# Design review of a nanobody against a cysteine methyltransferase

The surface covered in this work belonged to a cysteine methyltransferase from Gammaproteobacteria. It combined a helix near the N-terminus, carrying both polar and hydrophobic side chains, with parts of neighboring helices and loops.

Target sequence: MEPTKDQKIWQVVLLIPAGKVASYGQVADMAGLGRQARYIGRALGKLPPGHSVPWYRVLRSNGQIAFPEGSPTFLKQKELLEQEGVEVISGKVQMRQFRWQP

Starting nanobody: EVQLLESGGGEVQPGGSLRLSCAASGFTVSSSLMSWYRQAPGKQREWVSIIAIMGYTKYAESVKGRFTISRDNAKNTLYLQMSSLRAEDTAVYYCARLNLETLRIGGGEGHYWGQGTLVTVKP

Predicted structure:
């Protein structure tokens, strides 16, 4: 059975190591979808209960958390990244230091 | 019917190499999230390596740099090239197709498993 676009995206994000991050465009490219980053946010919003997919390791290409600053999801993403030793300063991660290079 | 048949296990000296194979039928390896696990005597089954549908790989820290997962799409076969083997690598090695519905590396439920192949690294 051919995997769905969502499943392709999910399996890429599942492989991002702790302490590393990837951009939406990087995830899209690695999932075989070209750099069509708009699919990534929707796919991550559909994750099944009990999953192990580290959605919080996915950021904009400039390192910005994509959620509104101060929103519940922004704060959760920041907290989860910091627990892994990924510094978040003014909503940004230093991609040069933390970007996953598989 | 999904079937996974491991082969290539055997006895080897420390520092030696082996190549494990997993012949798959009933599904396409290149369209699946494929993995190797191992279980040493008296221990829980542990994850070893995974190859994503698009070919990206990830390894357990204990084997990183020594083991290489790969696949041959024409033969519908998954491989594990093992080198610099140590006594701690002695285990039954299992090939698995991971369940994309649950998206758990550590879980065993819903995955398809082979019968396993024994690797013994002499002390």
């Amino acid at each position: 059975m051919e995997p769905t676009k969502d499943q392709k995206i999910w399996q890429v994000v599942l492989l991002i190591p702790a302490g590393k991050v990837a951009s939406y465009g990087q995830v899209a490219d690695m999932a075989g979808l070209g750099r069509q980053a708009r699919y990534i946010g929707r796919a991550l919003g559909k994750l099944p209960p009990g999953h192990s997919v580290p959605w919080y390791r996915v950021l904009r290409s400039n390192g910005q958390i994509a959620f509104p600053e101060g929103s519940p999801t922004f704060l959760k993403q920041k907290e989860l990244l910091e627990q892994e030793g990924v510094e978040v300063i003014s909503g940004k991660v230093q991609m040069r230091q933390f970007r996953w290079q598989p | 019917e999904v079937q996974l048949l491991e082969s290539g296990g055997g006895e080897v000296q420390p520092g030696g190499s082996l190549r494990l194979s997993c012949a798959a039928s009933g599904f396409t390896v290149s369209s699946s999230l494929m993995s190797w696990y191992r279980q040493a005597p008296g221990k829980q089954r542990e994850w070893v390596s995974i190859i994503a549908i698009m070919g990206y790989t990830k390894y357990a820290e204990s084997v990183k740099g020594r083991f290489t997962i790969s696949r041959d799409n024409a033969k519908n076969t998954l491989y594990l090239q093992m080198s610099s083997l140590r006594a701690e690598d002695t285990a039954v090695y299992y090939c698995a197709r991971l369940n994309l519905e649950t998206l758990r590396i550590g879980g065993g439920e819903g995955h398809y498993w082979g019968q396993g192949t024994l690797v013994t690294v002499k002390p």

All structures and changes in binding described here came from computation, and none was measured. Residues are numbered sequentially along each chain, without an antibody numbering scheme. Every mutation was in the binder, and each variant was built from and compared with the reference, the best design up to that point.

## The binder's CDR loops

The starting design could not be placed reliably on the target, so its residues had no assignable contacts. I105Q replaced a hydrophobic CDR3 side chain with a polar amide. Against the target, this variant was predicted to perform worse than the reference. Its placement was also uncertain, leaving the loss unexplained.

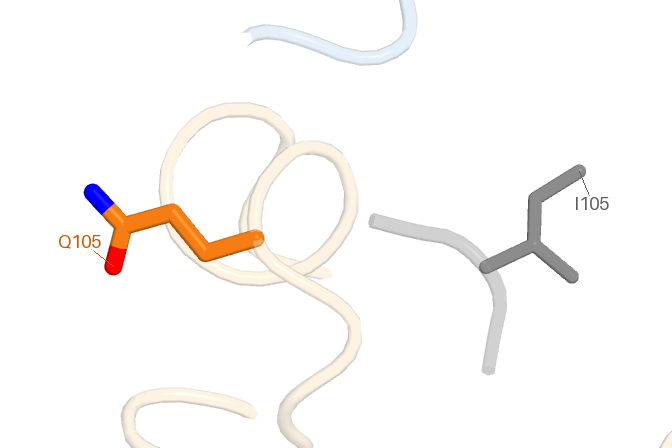
I105Q with the old binder overlaid on the new pose, old side chain gray and new orange; target residues, blue in other close-ups, are too distant to appear. The close-ups each come from a single predicted structure, whose polar contacts are dashed; a bond that most other predictions lack is treated as absent in the text.

In CDR2, I50V shortened a hydrophobic side chain and K58Q removed a positive charge. With the reference as the baseline, the pair lowered predicted affinity. No dependable structure emerged to show why.

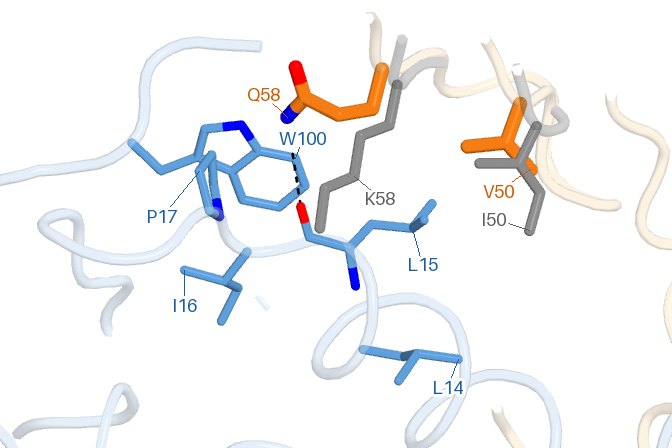
I50V and K58Q with target Leu14, Leu15, Ile16, Pro17 and Trp100.

L103R exchanged a CDR3 leucine for a long, charged residue. The modelled complex bound less tightly than the reference. Lost hydrophobic character may have mattered, but the binder's position remained unresolved.

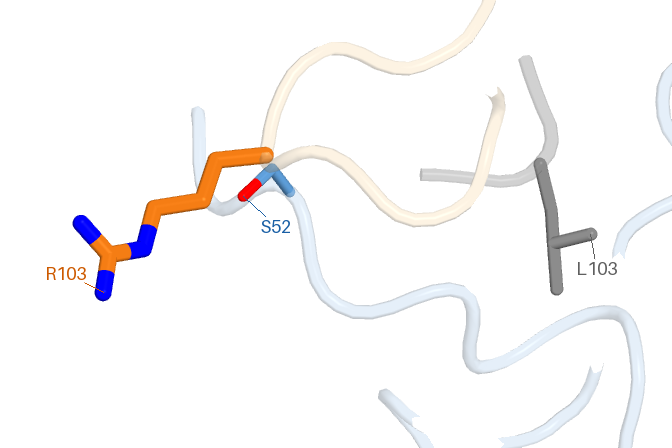
L103R with target Ser52, the old binder overlaid on the new pose.

L103R was then paired with M54S, which put a small hydroxyl side chain in CDR2. In the presence of both, computed binding appeared diminished. Again there were no trustworthy contacts to interpret.

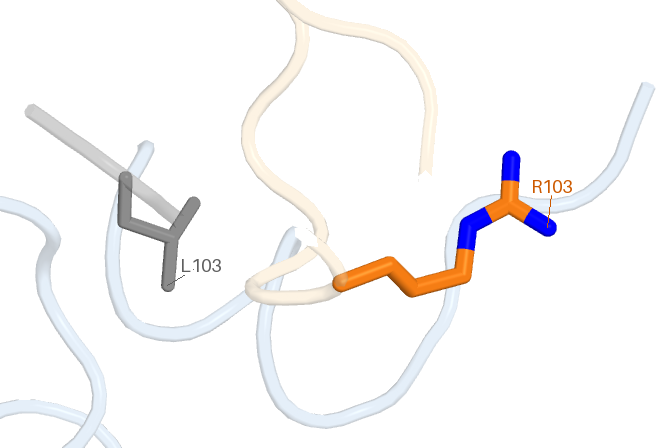
L103R, the old binder overlaid on the new pose, with no target residue in range.

L33K added a charge to CDR1, while I53V trimmed a side chain in CDR2. When these were applied, predicted binding went down. The orientation stayed uncertain, and neither mutation could be singled out.

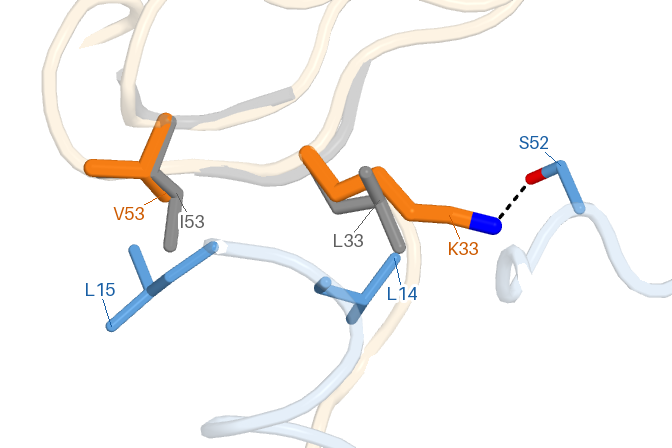
L33K and I53V with target Leu14, Leu15 and Ser52, the old binder overlaid on the new pose.

A52D introduced an acid into CDR2, and L103G removed a CDR3 side chain. This variant was predicted to perform worse than the reference, with no reliable geometry to explain it. The starting design remained the reference.

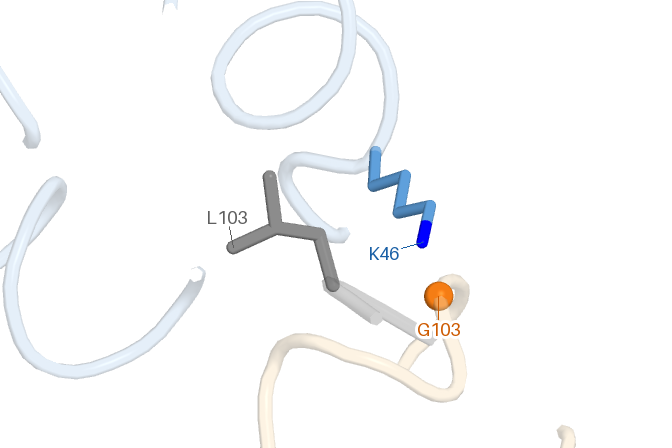
L103G with target Lys46, the old binder overlaid on the new pose.

I105F kept position 105 hydrophobic but made it aromatic. Relative to the reference, it lowered computed affinity and left the placement unsettled. Together with I105Q, this suggested that isoleucine's shape mattered as well as its hydrophobicity.

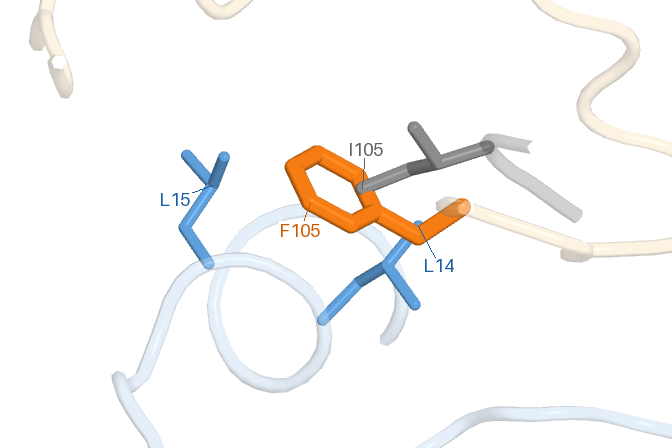
I105F with target Leu14 and Leu15.

## The target's N-terminal helix

S31N in CDR1 and M54Q in CDR2 put amides into the still unplaced starting design. The resulting complex was predicted to bind far more tightly, and this variant became the reference.

The binder now had a defined position. Its Gln54 hydrogen-bonded to the backbone of target Lys8 and rested against target Val12, while its Asn31 only grazed target Met1 and Pro3. Glutamine has roughly methionine's reach but can donate hydrogen bonds, which may have anchored CDR2 on the helix. The two mutations were not tested separately, however.

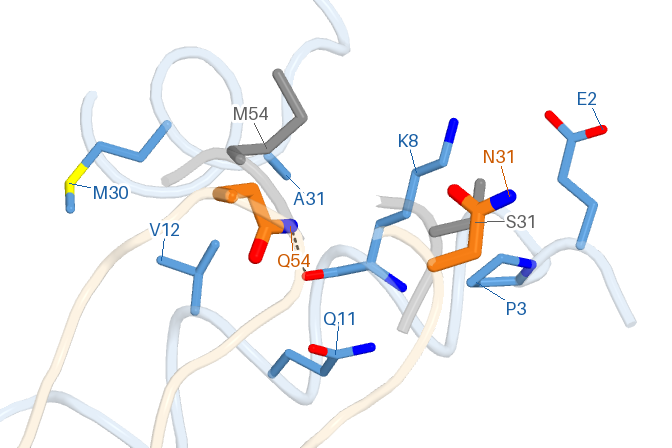
S31N and M54Q with target Pro3, Lys8, Gln11, Val12 and nearby residues.

R97F replaced a CDR3 arginine that made no consistent contact with the target. In its presence, predicted binding was greatly diminished, and the binder lost its defined position. Direct contacts did not explain this, though the arginine may have supported the loop's conformation.

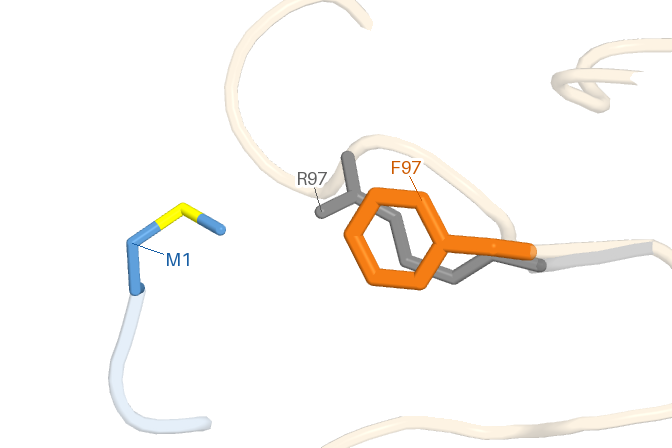
R97F with target Met1, the variant overlaid on the earlier design's pose.

Q54M removed the amide that met target Lys8 and Val12, and G106L added a side chain at a CDR3 position with no steady contact. With both applied, computed binding went down sharply. The placement became uncertain again. This fitted an anchoring role for binder Gln54, although losing glycine's flexibility could also have been responsible.

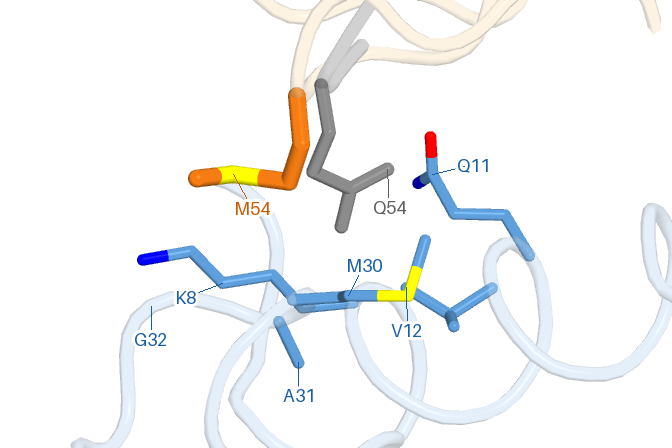
Q54M with target Lys8, Gln11, Val12, Met30, Ala31 and Gly32.

## The target loop around Ser52

R97L changed the same noncontacting arginine, and L103Y enlarged a leucine that lay against target Trp10, Pro48 and Val53 and shared a backbone-to-backbone hydrogen bond with target Ser52. Against the target, the variant was predicted to perform far worse than the reference.

Binder Leu97 made no steady contact, and Tyr103 only leaned on target Ser52. Elsewhere, binder Ala52, Ile53 and Lys58 lost their respective interactions with target Leu15, Lys8 and Leu14, while new contacts formed with target Pro3, Trp10 and Ala31. Tyrosine may have fitted the leucine's niche poorly and shifted the binder, but R97F had already shown that replacing the arginine alone could be costly.

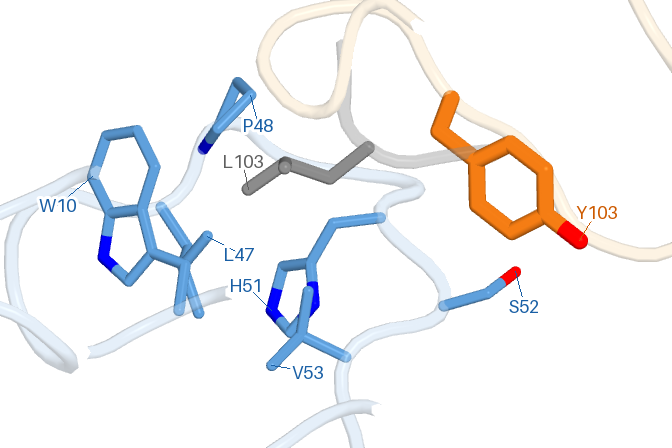
L103Y with target Trp10, Leu47, Pro48, His51, Ser52 and Val53.

## CDR2 along the helix

T57M lengthened a CDR2 residue that only brushed target Leu15. With the reference as the baseline, it lowered predicted affinity greatly. Met57 found no lasting contact, and binder Ile53 and Gln54 both lost their interactions with target Lys8. The short, branched threonine probably helped shape the loop that presented them.

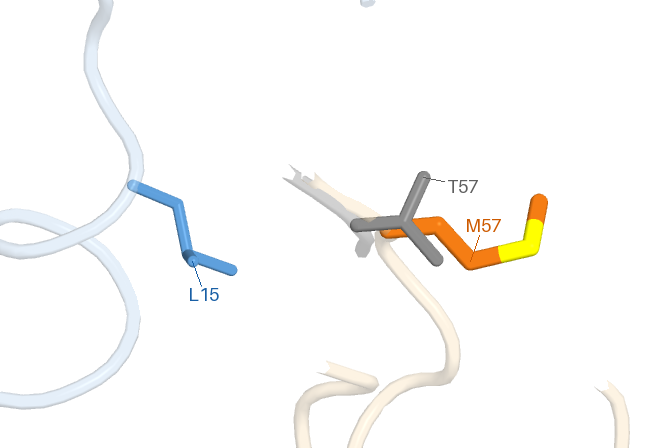
T57M with target Leu15.

I53F and Q54F placed aromatic rings side by side. Ile53 had touched target Pro3, Lys8 and Gln11, with a hydrogen bond from its own backbone to Gln11, while Gln54 had engaged target Lys8 and Val12. The modelled complex bound less tightly than the reference.

Phe53 still touched target Lys8 and Gln11, and Phe54 covered target Val12, Leu15 and Met30, but the hydrogen bonds at both positions disappeared. Neighboring contacts also shifted, with binder Tyr56 leaving target Met30. Added hydrophobic surface apparently did not repay these losses.

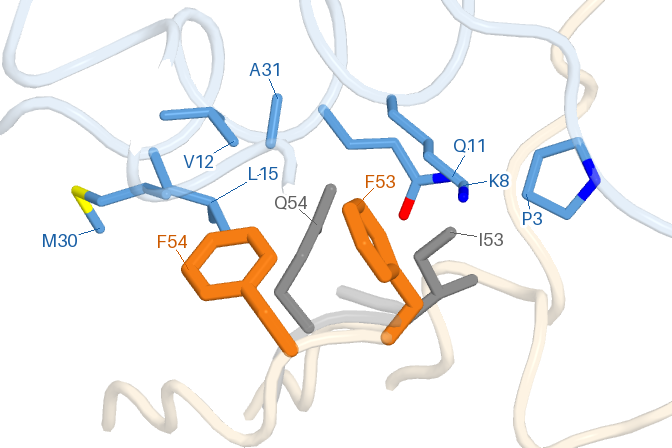
I53F and Q54F with target Pro3, Lys8, Gln11, Val12, Leu15 and Met30.

A52S added a hydroxyl to the alanine resting on target Leu15, and Q54S shortened the residue reaching target Lys8 and Val12. In their presence, computed binding appeared greatly diminished, and the binder could no longer be placed reliably. Serine was plausibly too short to replace glutamine's hydrogen bond, although A52S may have contributed.

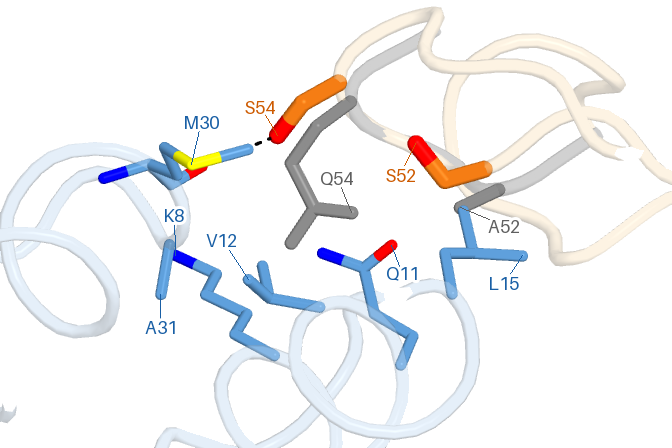
A52S and Q54S with target Lys8, Gln11, Val12, Leu15 and nearby residues.

N31S restored the original serine where asparagine grazed target Met1 and Pro3. I53M accompanied it, replacing the isoleucine against target Pro3, Lys8 and Gln11. When both were applied, predicted binding went up, and this variant became the reference.

Both positions kept their contacts, including the backbone hydrogen bond to target Gln11, and binder Ile105 gained contact with target Ser52. Flexible, unbranched methionine may have let the binder settle more closely, though its effect was not isolated. Asn31 was evidently dispensable in this background.

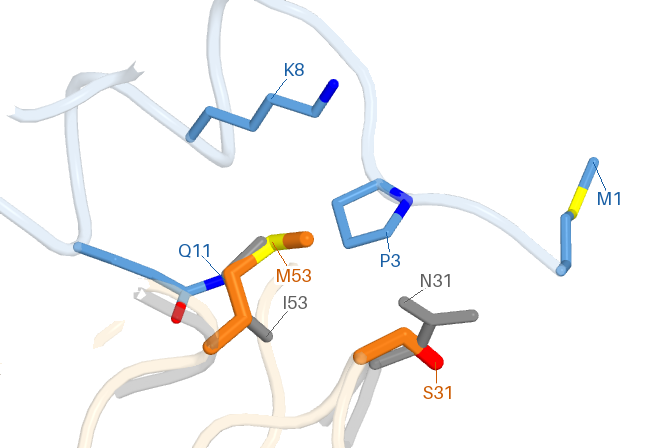
N31S and I53M with target Met1, Pro3, Lys8 and Gln11.

## CDR1 and CDR3 beside the helix

S31T added a methyl group to the serine skimming target Met1 and Pro3. I105L moved the branch point of a residue that touched target Leu14 and Ser52 and hydrogen-bonded to Ser52 through its backbone. The variant was predicted to perform far worse than the reference.

Leu105 kept those interactions, while binder Thr31 pressed against target Pro3 and binder Leu100 lost contact with it. Crowding near that proline was possible, but these modest changes did not readily explain so large a loss.

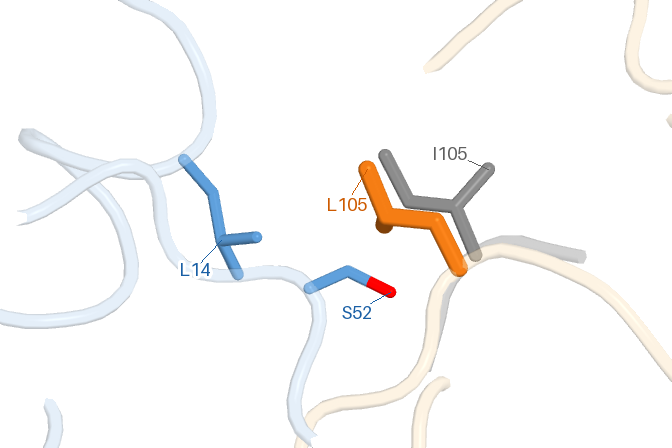
I105L with target Leu14 and Ser52.

L100F enlarged the CDR3 leucine lying against target Pro3, Gln7 and Gln11. Relative to the reference, it lowered computed affinity. Phe100 retained both glutamine contacts but lost the proline, suggesting that a flat ring matched this surface less well than leucine.

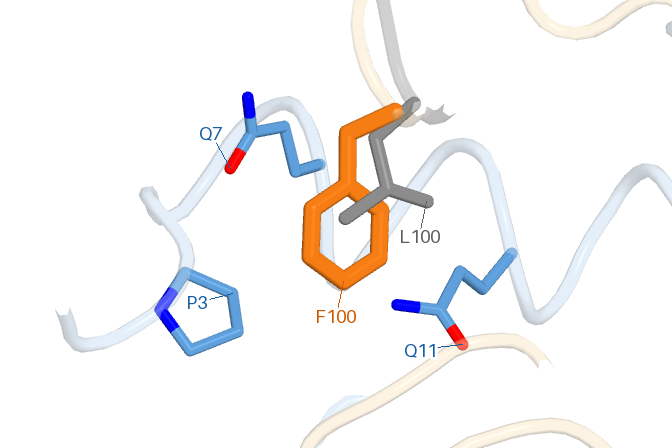
L100F with target Pro3, Gln7 and Gln11.

## The helix face at target Gln11 and Leu15

A52N put an amide in place of the CDR2 alanine touching target Leu15. The complex was predicted to bind more tightly than the reference, and the mutation was kept.

Asn52 preserved the Leu15 contact, lay against target Gln11 and hydrogen-bonded to its backbone. Binder Gln54 switched its hydrogen bond from target Lys8 to Gln11 and reached target Met30, while binder Leu33 gained target Leu14. Binder Met53 lost target Lys8, and binder Leu100 lost target Gln11. The gain probably came from a neutral amide reaching the helix backbone without giving up packing. Serine is shorter and aspartate lacks a side-chain donor, although both had been tried only alongside other mutations.

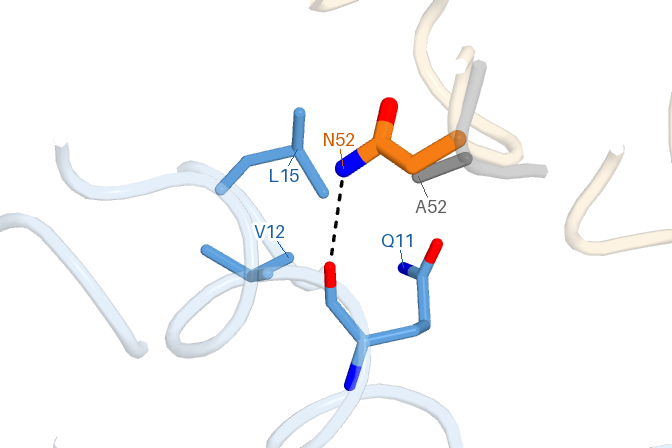
A52N with target Gln11, Val12 and Leu15.

## The whole interface

The best design carried A52N, I53M and M54Q. It was predicted to bind far better than the start, with a confidently modelled interface.

Final sequence: EVQLLESGGGEVQPGGSLRLSCAASGFTVSSSLMSWYRQAPGKQREWVSIINMQGYTKYAESVKGRFTISRDNAKNTLYLQMSSLRAEDTAVYYCARLNLETLRIGGGEGHYWGQGTLVTVKP

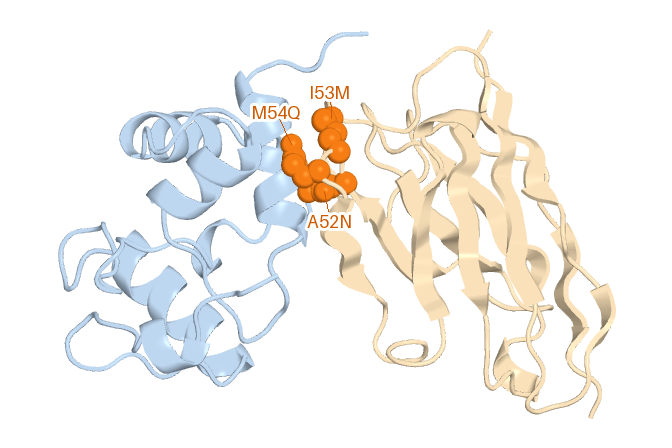
The final complex, with the target pale blue, the binder pale orange and side chains that differ from the start as orange spheres.

The predictions favored a binder that combined hydrogen bonds to target Gln11 with hydrophobic cover over target Leu14 and Leu15. In CDR2, that meant neutral amides at 52 and 54 flanking a flexible hydrophobic residue at 53. Binder Leu33 and Ile50 added packing on the helix, and binder Tyr56 spanned target Leu15, Met30, Trp100 and Pro102. Binder Lys58 hydrogen-bonded to the backbone of target Leu14, despite the nearby like charge of target Arg57.

In CDR3, the predictions favored the original aliphatic residues: Leu100 against target Pro3 and Gln7, Leu103 against target Trp10 and Val53, and Ile105 against target Leu14. The backbones of binder residues 103 and 105 held target Ser52, while binder Arg104 hydrogen-bonded to the backbone of target Pro49 and Gly50.

The predictions disfavored variants with aromatic rings at binder positions 53, 54, 100, 103 or 105, and those lacking Gln54, though several of these carried paired mutations. They also argued for keeping binder Thr57 and Arg97, which made little or no contact with the target yet were very costly to replace.